The surface that the nanobody covers lies mostly along helices of the target, where a greasy strip of leucine, isoleucine and valine is bordered by glutamates and a few arginines, with a short loop near the chain's C-terminal end completing the site. The target is the C-terminal domain of EscN from Spirochaetota, the ATPase of a type III secretion system. All structures and binding effects reported here are inferred by computation; none has been observed in an experiment. Residues are numbered sequentially along each chain, not by an antibody scheme.

Target, EscN C-terminal domain: MTGPVTQKAMGILRRLVATYEESEDMINIGAYVKGSNPAIDEAISKRQAIEEFLIQAVEEQSTTVETLRRLGEIAGLSIPSAEIGAYDHGSMAVVLGAGLTSP

Starting nanobody: QVQLQESGGGLVQPGGSLRLSCAASGTISSRYLMGWYRQAPGKERELVASIFSSGHTQYAESVEGRFTISRDNVKNTLYLQMNSLKPEDTAMYYCRDVIRDSWGQGTQVTVSS

Backbone model:
């Protein structure tokens, strides 16, 4: 069961992903001016951390504690110990959480 | 707006091959995680194969060695090459942008003699 702070953190991650992907063409051709859009700046700055988080989470290379710690760092949130302790499913469930149907 | 359109399904005999395609409305090379899922009648939807932006791939145990996920960054198309097909591979196959939680409408694969 994914806790409310964890769900919020995943929502923030998805927003960062969407922001980068919607702006990618402009960024790639050099048309984006750094500093002109705080949301785009944030998405750019966090791209590497998001990629590393997803690879570890999907490939089961991290414990649930480490996975949620990394997610909290990306999202700028402190995920409560109660959510970590109550969440016994592998890191895949965190990556695929809110917006996913668990079979 | 991300739109995904699957194609390439059909009726095939056991041991045959099919290649599924998933056309994306935008760039797919930088999408963090894309995947193929399937759902047989009366069963839950399951992950078949996934591909990361890095090019790293993963497969369900039931299809490893027989199926290959790939992408064409020029055509913005995700593929699933399915070889040595079995009746148990019969399902509706879906393309998904996993992080964005965007799905295509599916393409039917039927493996029957």
């Amino acid at each position: 069961m994914t806790g409310p702070v964890t769900q919020k953190a995943m929502g923030i991650l998805r927003r960062l992903v969407a922001t980068y992907e919607e702006s990618e063409d402009m960024i790639n051709i050099g048309a984006y001016v750094k500093g002109s859009n705080p949301a785009i700046d944030e998405a750019i700055s966090k791209r590497q951390a998001i990629e590393e988080f997803l690879i570890q989470a999907v490939e089961e290379q991290s414990t649930t504690v480490e996975t949620l710690r990394r997610l909290g760092e990306i999202a700028g949130l402190s995920i409560p110990s109660a959510e970590i302790g109550a969440y016994d499913h592998g890191s895949m469930a965190v990556v695929l959480g809110a917006g996913l149907t668990s079979p | 707006q991300v739109q995904l359109q699957e194609s390439g399904g059909g009726l095939v005999q056991p041991g045959g091959s099919l290649r599924l395609s998933c056309a994306a409305s935008g760039t797919i090379s930088s999408r963090y995680l894309m995947g193929w899922y399937r759902q047989a009648p009366g069963k839950e939807r399951e992950l078949v194969a996934s591909i990361f932006s890095s090019g790293h791939t993963q497969y369900a145990e039931s299809v490893e060695g027989r199926f290959t996920i790939s992408r064409d960054n020029v055509k913005n198309t995700l593929y699933l090459q399915m070889n040595s097909l079995k009746p148990e591979d019969t399902a509706m196959y879906y393309c998904r942008d996993v992080i964005r939680d965007s799905w295509g409408q599916g393409t039917q694969v039927t493996v029957s003699s």

In the starting model, binder Tyr32 (CDR1) lies against target Val17, Arg47, Ile50, Glu51 and Leu54, and binder Phe52 (CDR2) against target Leu54, Ile55 and Val58. From CDR3, binder Ile99 meets target Val17 and Leu54, while binder Arg100 forms a salt bridge with target Glu21. This design is the first incumbent.

The first mutant carries Tyr32→Ile in CDR1 and Ser50→Trp in CDR2. Tyr32 rests on target Val17, Arg47, Ile50, Glu51 and Leu54 and hydrogen-bonds to Arg47; Ser50 has no steady contact with the target. The predicted effect of the paired substitutions on binding is favorable, and the mutant becomes the incumbent. Ile32 keeps the whole packing surface of the tyrosine but not its bond to Arg47, and Trp50 now reaches target Val58. The added nonpolar contact from Trp50 probably helps, though the pair does not separate the two contributions.

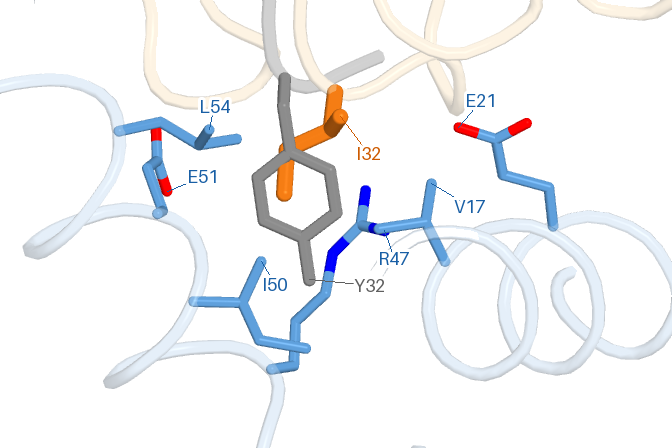
Close-up of Tyr32→Ile, with the old side chain in gray, the new one in orange and target residues Val17, Glu21, Arg47, Ile50, Glu51 and Leu54 in blue. The close-ups each come from a single predicted structure, whose polar contacts are dashed; a bond that most other predictions lack is treated as absent in the text.

The next mutant carries Thr57→His, in CDR2. Thr57 makes no steady contact with the target. Here is the takeaway for Thr57→His: binding is predicted to improve, and the histidine is carried forward. His57 does not touch the target steadily either. Neighboring binder Gln58 gains a contact with target Glu59, but the contacts offer no firm explanation for the gain.

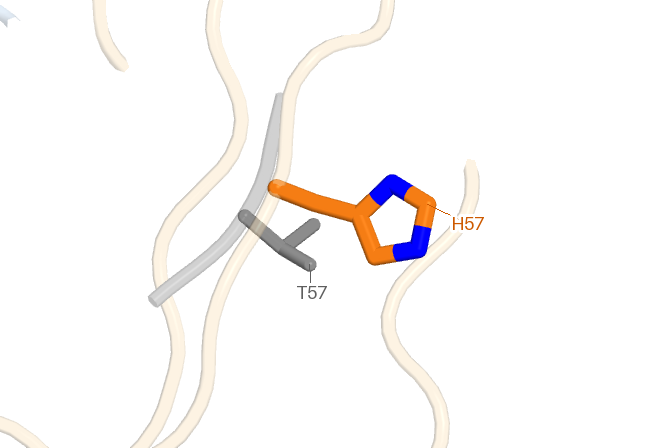
Close-up of Thr57→His, where no target residue is close enough to be drawn.

Ile32→Met and Arg100→Tyr come together in the following mutant. Ile32 packs against target Val17, Arg47, Ile50, Glu51 and Leu54, and its backbone hydrogen-bonds to Glu21; Arg100, in CDR3, holds a salt bridge with the same Glu21. Seemingly, this variant's predicted affinity for the target is lower than that of the incumbent, which stays in place. Met32 covers the same target residues without the backbone bond. Tyr100 hydrogen-bonds to Glu21 and to the backbone of target Ala18, while binder Arg31 forms a new salt bridge with Glu21. A neutral tyrosine probably answers the glutamate less well than a positive charge does, but the shared change leaves this open.

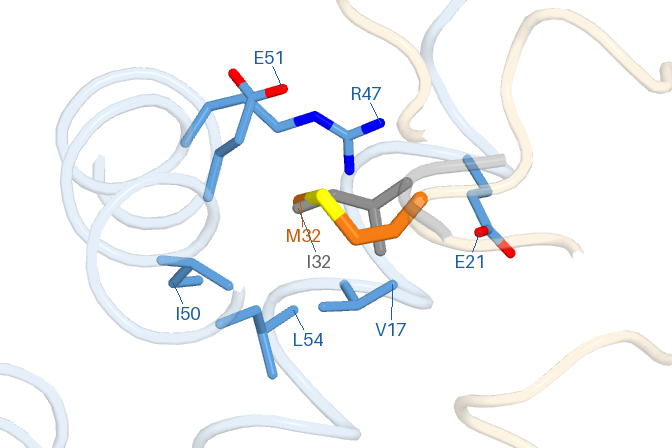
Close-up of Ile32→Met beside target residues Val17, Glu21, Arg47, Ile50, Glu51 and Leu54.

Phe52→Ser is the only substitution in the next mutant. Phe52, in CDR2, lies against target Glu51, Leu54 and Ile55. The binder bearing Phe52→Ser is predicted to engage the target far less tightly than the incumbent does, so Phe52 is retained. The model does not place the mutant reliably, and no new contacts can be read from it. A likely reason is that serine is too small and polar to replace the phenyl ring over leucine and isoleucine.

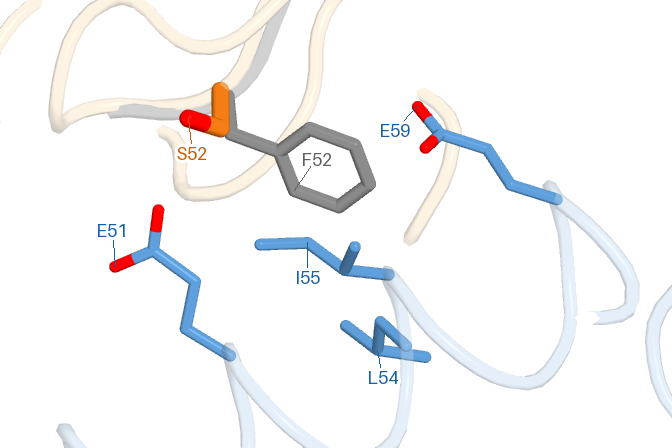
Close-up of Phe52→Ser, with the variant laid onto the earlier design's pose, near target residues Glu51, Leu54, Ile55 and Glu59.

Another mutant joins Ser30→Thr in CDR1 to Ile99→Glu in CDR3. Ser30 hydrogen-bonds to target Glu24, rests against it, and uses its backbone to bond to target Arg47; Ile99 packs against target Arg14, Val17 and Leu54. Taken alone, this double variant may well bind the target far less tightly than the incumbent, by prediction, and neither substitution is kept. Its placement is too uncertain to yield contacts. The charge of Glu99 probably sits poorly where isoleucine met valine and leucine, although the pair does not isolate its effect.

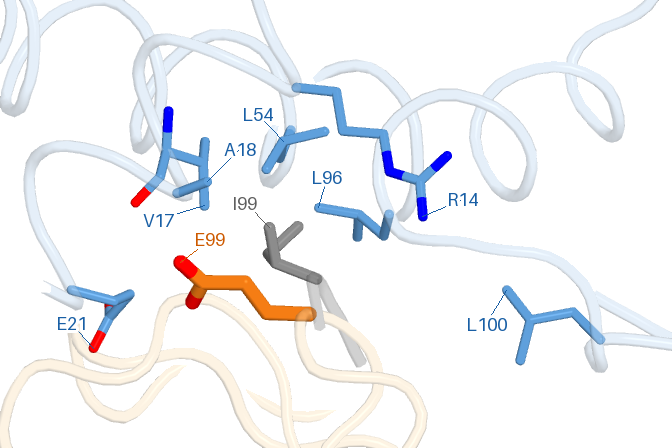
Close-up of Ile99→Glu near target residues Arg14, Val17, Ala18, Glu21, Leu54, Leu96 and Leu100.

Ser30→Thr appears again, this time with His56→Thr in CDR2. Ser30 has the contacts with target Glu24 and Arg47 just described; His56 packs against target Ile55 and Glu59 and hydrogen-bonds to Glu59. Under this pair, predicted affinity for the target goes down, and the incumbent is unchanged. Thr30 reproduces every contact of the serine, whereas Thr56 only grazes Ile55 and loses Glu59. The shorter side chain at position 56 is therefore the likelier cause, though not a proven one.

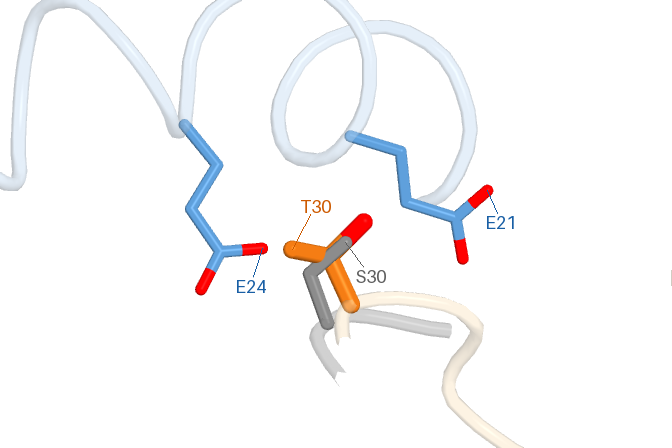
Close-up of Ser30→Thr beside target residues Glu21 and Glu24.

Trp50→Ser is tested by itself. In the incumbent, Trp50 packs against target Val58 and Glu59. The predicted effect of Trp50→Ser on binding is detrimental, and the tryptophan stays. Ser50 has no steady contact with the target, and binder Gln58 loses its contact with Glu59. Serine is probably too small to fill the space that the indole occupies.

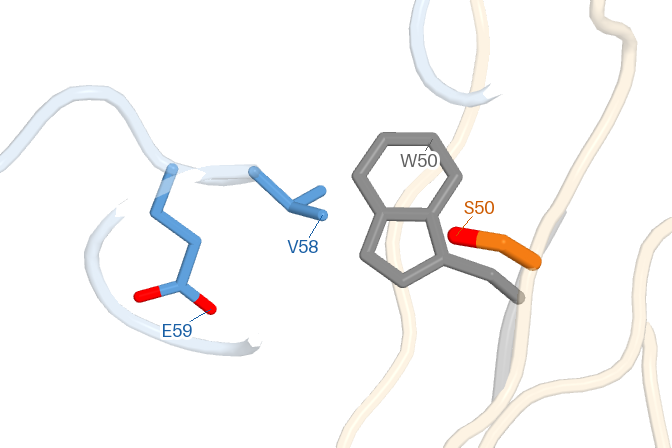
Close-up of Trp50→Ser beside target residues Val58 and Glu59.

Two CDR3 substitutions, Val98→Ile and Arg100→Lys, form the next mutant. Val98 makes no steady contact with the target, and Arg100 holds its salt bridge with target Glu21. The takeaway for this pair is that binding is predicted to improve, and the mutant becomes the incumbent. Ile98 now packs against target Leu96, and Lys100 preserves the salt bridge. Binder Leu47 also reaches Leu96, Ala60 reaches target Pro103, and Arg96 hydrogen-bonds to the backbone of Leu96. The larger nonpolar side chain at position 98 is a plausible source of the gain, but the two changes are not separated.

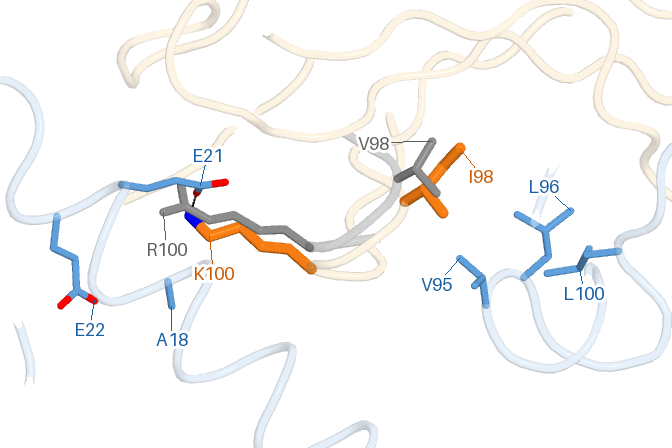
Close-up of Val98→Ile and Arg100→Lys beside target residues Ala18, Glu21, Glu22, Val95, Leu96 and Leu100.

Phe52→Glu is paired with Ser54→Pro, both in CDR2. Phe52 packs against target Glu51, Leu54 and Ile55, and Ser54 hydrogen-bonds to Glu51. Seemingly, the variant's predicted affinity is far lower than that of the incumbent, which is kept. No dependable placement emerges. Glu52 would probably bring a negative charge toward nonpolar residues and the acidic Glu51, while proline cannot supply the side-chain hydrogen bond that serine can.

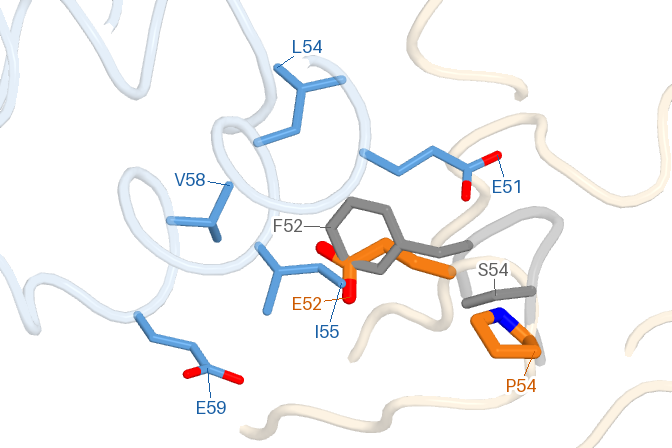
Close-up of Phe52→Glu and Ser54→Pro near target residues Glu51, Leu54, Ile55, Val58 and Glu59.

The following mutant combines Ser30→Arg with Asp97→Lys. Ser30 packs against target Glu21 and Glu24, hydrogen-bonds to Glu24, and bonds through its backbone to Arg47; Asp97, in CDR3, sits near the like-charged Glu21. The binder bearing both substitutions is predicted to engage the target far less tightly than the incumbent does, and it is set aside. The pose shifts: Arg30 keeps backbone bonds to Glu24 and Arg47, Lys97 only brushes Glu21, and contacts with Leu96 and Pro103 disappear elsewhere. Positive charges might be expected to suit these glutamates, so the contacts do not fully explain the size of the loss.

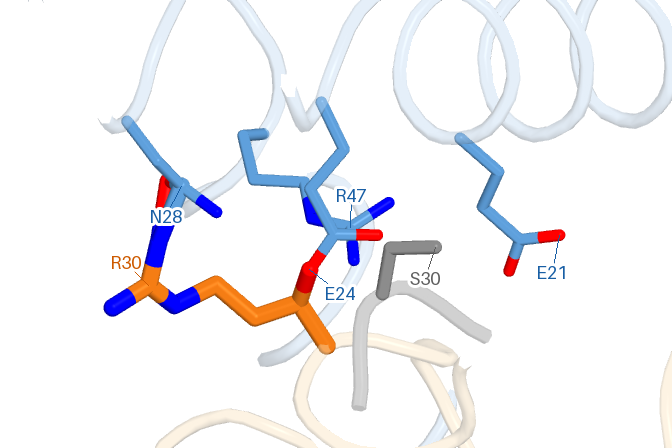
Close-up of Ser30→Arg beside target residues Glu21, Glu24, Asn28 and Arg47.

Ser53→Val, in CDR2, is a single substitution. Ser53 makes only marginal contact with target Arg47 and Glu51. Taken alone, the Ser53→Val variant may well bind the target far less tightly than the incumbent, according to the prediction, and the serine remains. Val53 grazes Glu51, while binder Trp50 leaves Glu59, losing a hydrogen bond, and turns to target Met92. A nonpolar side chain is probably a poor match for the charged pair beside position 53.

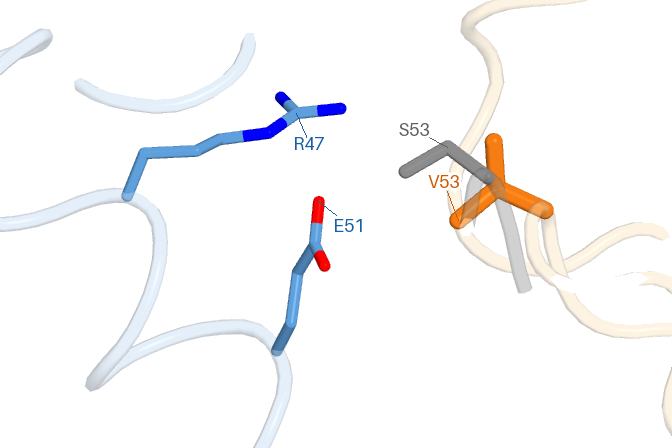
Close-up of Ser53→Val beside target residues Arg47 and Glu51.

Ser30→Ala removes the hydroxyl group at position 30. Ser30 packs against target Glu21 and Glu24, hydrogen-bonds to Glu24, and uses its backbone to bond to Arg47. Under Ser30→Ala, predicted affinity for the target holds steady; the incumbent keeps its serine. Ala30 retains the packing and the backbone bond and loses only the side-chain bond to Glu24. That bond therefore seems to contribute little.

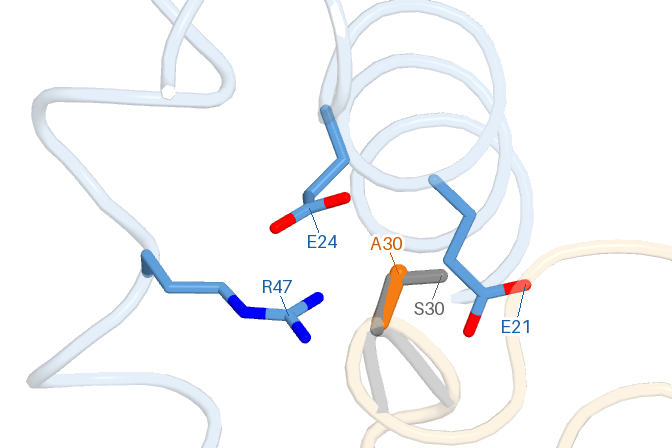
Close-up of Ser30→Ala beside target residues Glu21, Glu24 and Arg47.

Arg96→Val and Ile98→Arg alter CDR3 together. Arg96 hydrogen-bonds to the backbone of target Leu96, and Ile98 packs against the Leu96 side chain. The predicted effect of the pair on binding is strongly detrimental, and the incumbent stands. Val96 has no steady contact, Arg98 still lies against Leu96, and the shifted pose costs binder Trp50 its contacts with Glu59. The loss of a polar side chain at 96 and the arrival of a charge beside leucine at 98 may both contribute.

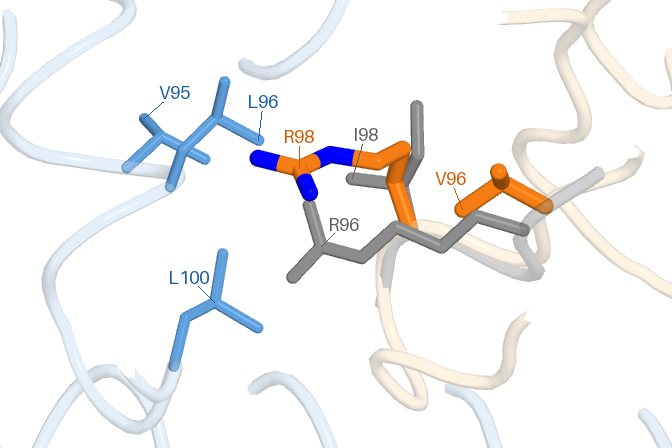
Close-up of Arg96→Val and Ile98→Arg beside target residues Val95, Leu96 and Leu100.

Ser29→Leu in CDR1 accompanies Ser54→Asn in CDR2. Ser29 lies at the edge of target Glu24, and Ser54 hydrogen-bonds to Glu51. The takeaway for this pair is that binding is predicted to deteriorate sharply, and both serines stay. The model gives no trustworthy placement, so the contacts cannot say which substitution matters. The greater bulk of both new side chains is one possible reason.

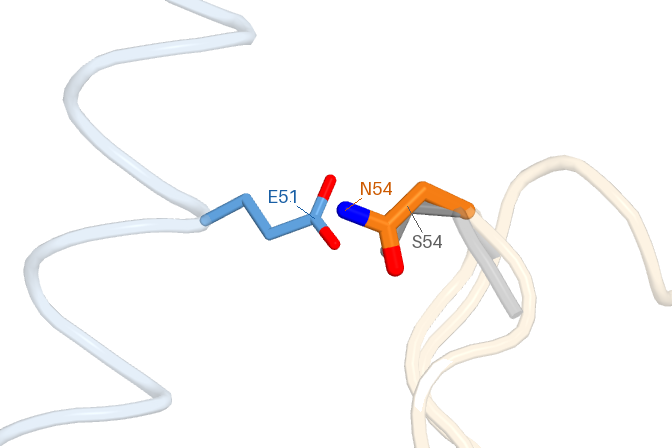
Close-up of Ser54→Asn, with the variant laid onto the earlier design's pose, near target residue Glu51.

Leu33→Ile and Ser54→Ile make up the next mutant. Leu33, in CDR1, has slight contact with target Val58 and Val95; Ser54 hydrogen-bonds to Glu51. Seemingly, this variant's predicted affinity is far lower than that of the incumbent, which is unchanged. Again the placement is unreliable. Ile54 cannot form a side-chain hydrogen bond to Glu51, a likely part of the loss, though the change at 33 is not excluded.

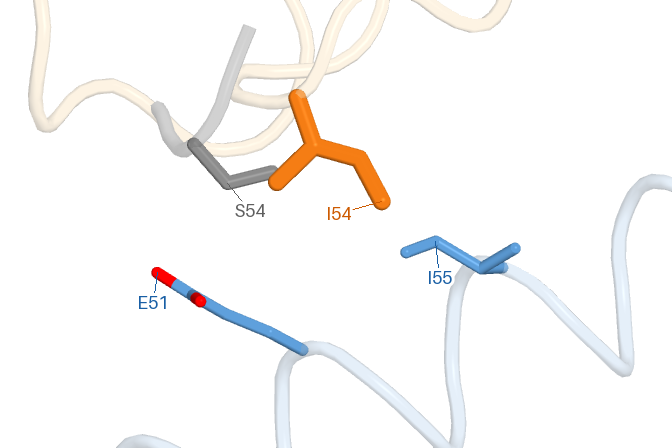
Close-up of Ser54→Ile near target residues Glu51 and Ile55.

Phe52→Leu is combined with Ile99→Trp. Phe52 packs against target Glu51, Leu54 and Ile55; Ile99 packs against Arg14, Val17 and Leu54, with a backbone hydrogen bond to Arg14. The binder bearing this pair is predicted to engage the target far less tightly than the incumbent does, so neither substitution is adopted. Leu52 keeps the same target neighbors, and Trp99 adds Leu13, but the pose shifts and the backbone bonds from positions 30 and 99 are lost. Trp99 is probably too bulky for the space that isoleucine fills.

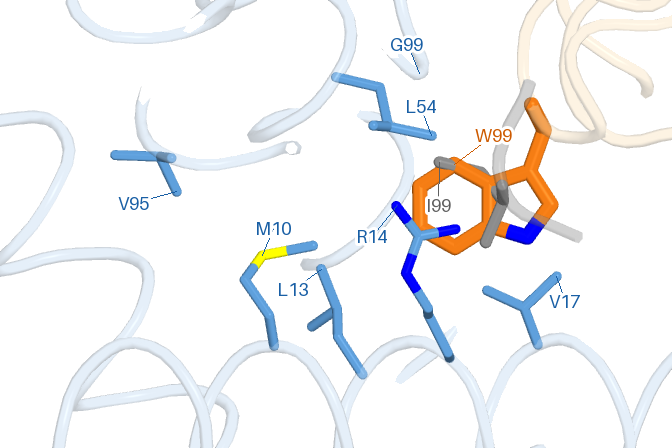
Close-up of Ile99→Trp beside target residues Met10, Leu13, Arg14, Val17, Leu54, Val95 and Gly99.

Ser53→Ile joins Asp97→Ser in another mutant. Ser53 lightly touches target Arg47 and Glu51, and Asp97 sits near the like-charged Glu21. Taken alone, this double variant may well bind the target far less tightly than the incumbent, again by prediction, and it is not carried forward. Neither new residue has a steady contact, and in the shifted pose binder Ser30 loses its bonds to Glu24 and Arg47. Nonpolar Ile53 probably suits its charged surroundings poorly; removing the acid at 97 brings no visible compensation.

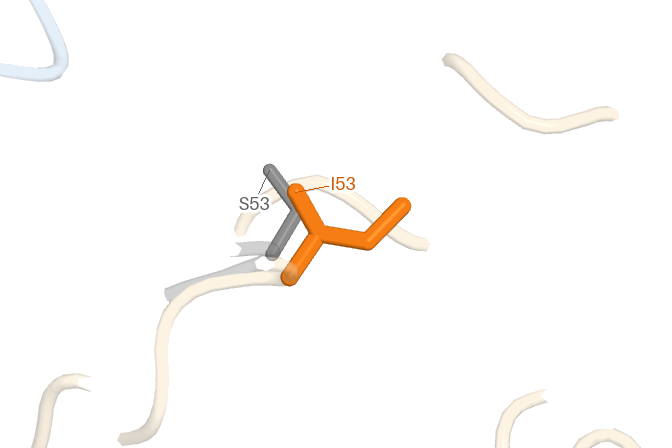
Close-up of Ser53→Ile, with the old binder laid onto the new pose, where no target residue is close enough to be drawn.

Thr27→Pro in CDR1 and His56→Asn in CDR2 share one mutant. Thr27 lightly touches target Glu24 and Asp25; His56 packs against Ile55 and Glu59 and hydrogen-bonds to Glu59. Under this pair, predicted affinity for the target goes down steeply, and the incumbent remains. Pro27 still grazes Glu24, but Asn56 only skims Ile55 and no longer meets Glu59. The smaller side chain at 56 probably accounts for some of the loss.

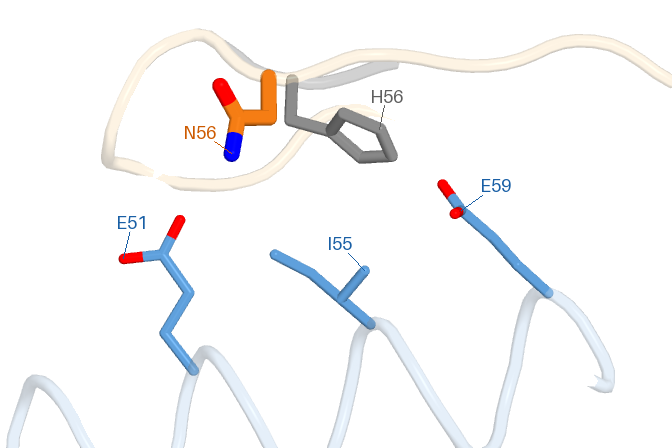
Close-up of His56→Asn beside target residues Glu51, Ile55 and Glu59.

The best design overall is thus the incumbent established by Val98→Ile with Arg100→Lys, which also carries Tyr32→Ile, Ser50→Trp and Thr57→His. Its predicted binding is far better than that of the starting nanobody, and its modelled interface is held with moderate confidence.

Final nanobody: QVQLQESGGGLVQPGGSLRLSCAASGTISSRILMGWYRQAPGKERELVAWIFSSGHHQYAESVEGRFTISRDNVKNTLYLQMNSLKPEDTAMYYCRDIIKDSWGQGTQVTVSS

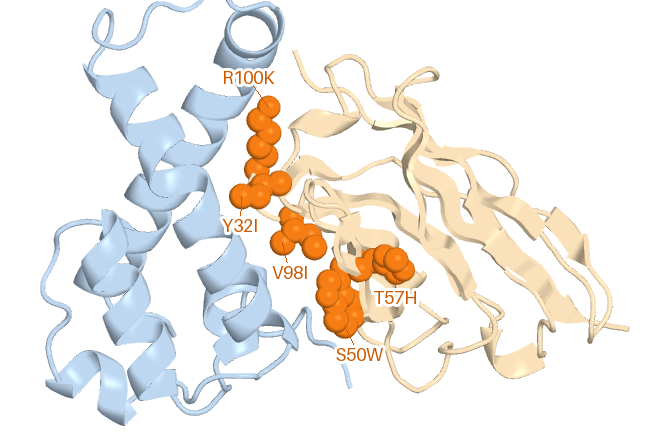
The whole final complex, with the target in pale blue, the binder in pale orange and the side chains that differ from the start shown as orange spheres.

The predictions favor a binder that fills the target's nonpolar strip and answers the charges at its edges. Phe52 is the clearest anchor: it needs a large aromatic side chain against target Leu54 and Ile55, since serine alone is predicted to cost a great deal. Leucine keeps the same neighbors but is tried only alongside Trp99. Trp50 is also supported by a single reversal, and its bulk serves target Val58 and Glu59. Isoleucine suits positions 32, 98 and 99, facing target Val17, Leu54 and Leu96, although the evidence at each comes from paired changes; at 99, both a charge and a much larger ring appear in unfavorable pairs.

At the polar edge, position 53 favors a small polar serine, and valine there is predicted to be costly by itself. Ser54 is best left to bond with target Glu51, as proline, asparagine and isoleucine all occur in much weaker pairs. His56 is worth keeping for its reach to Ile55 and Glu59, with the same caution about pairs. A positive charge at 100 suits target Glu21, and lysine serves in the best design. Position 30 tolerates alanine, so its side-chain bond is dispensable. Asp97 sits near a like charge, yet neither pair that replaces it helps; charge matching alone is not a reliable guide here. His57 is favored without a contact that explains it. The main things to avoid are small or charged residues at 52, nonpolar ones at 53, and any change that shifts the pose away from target Glu59 and Leu96.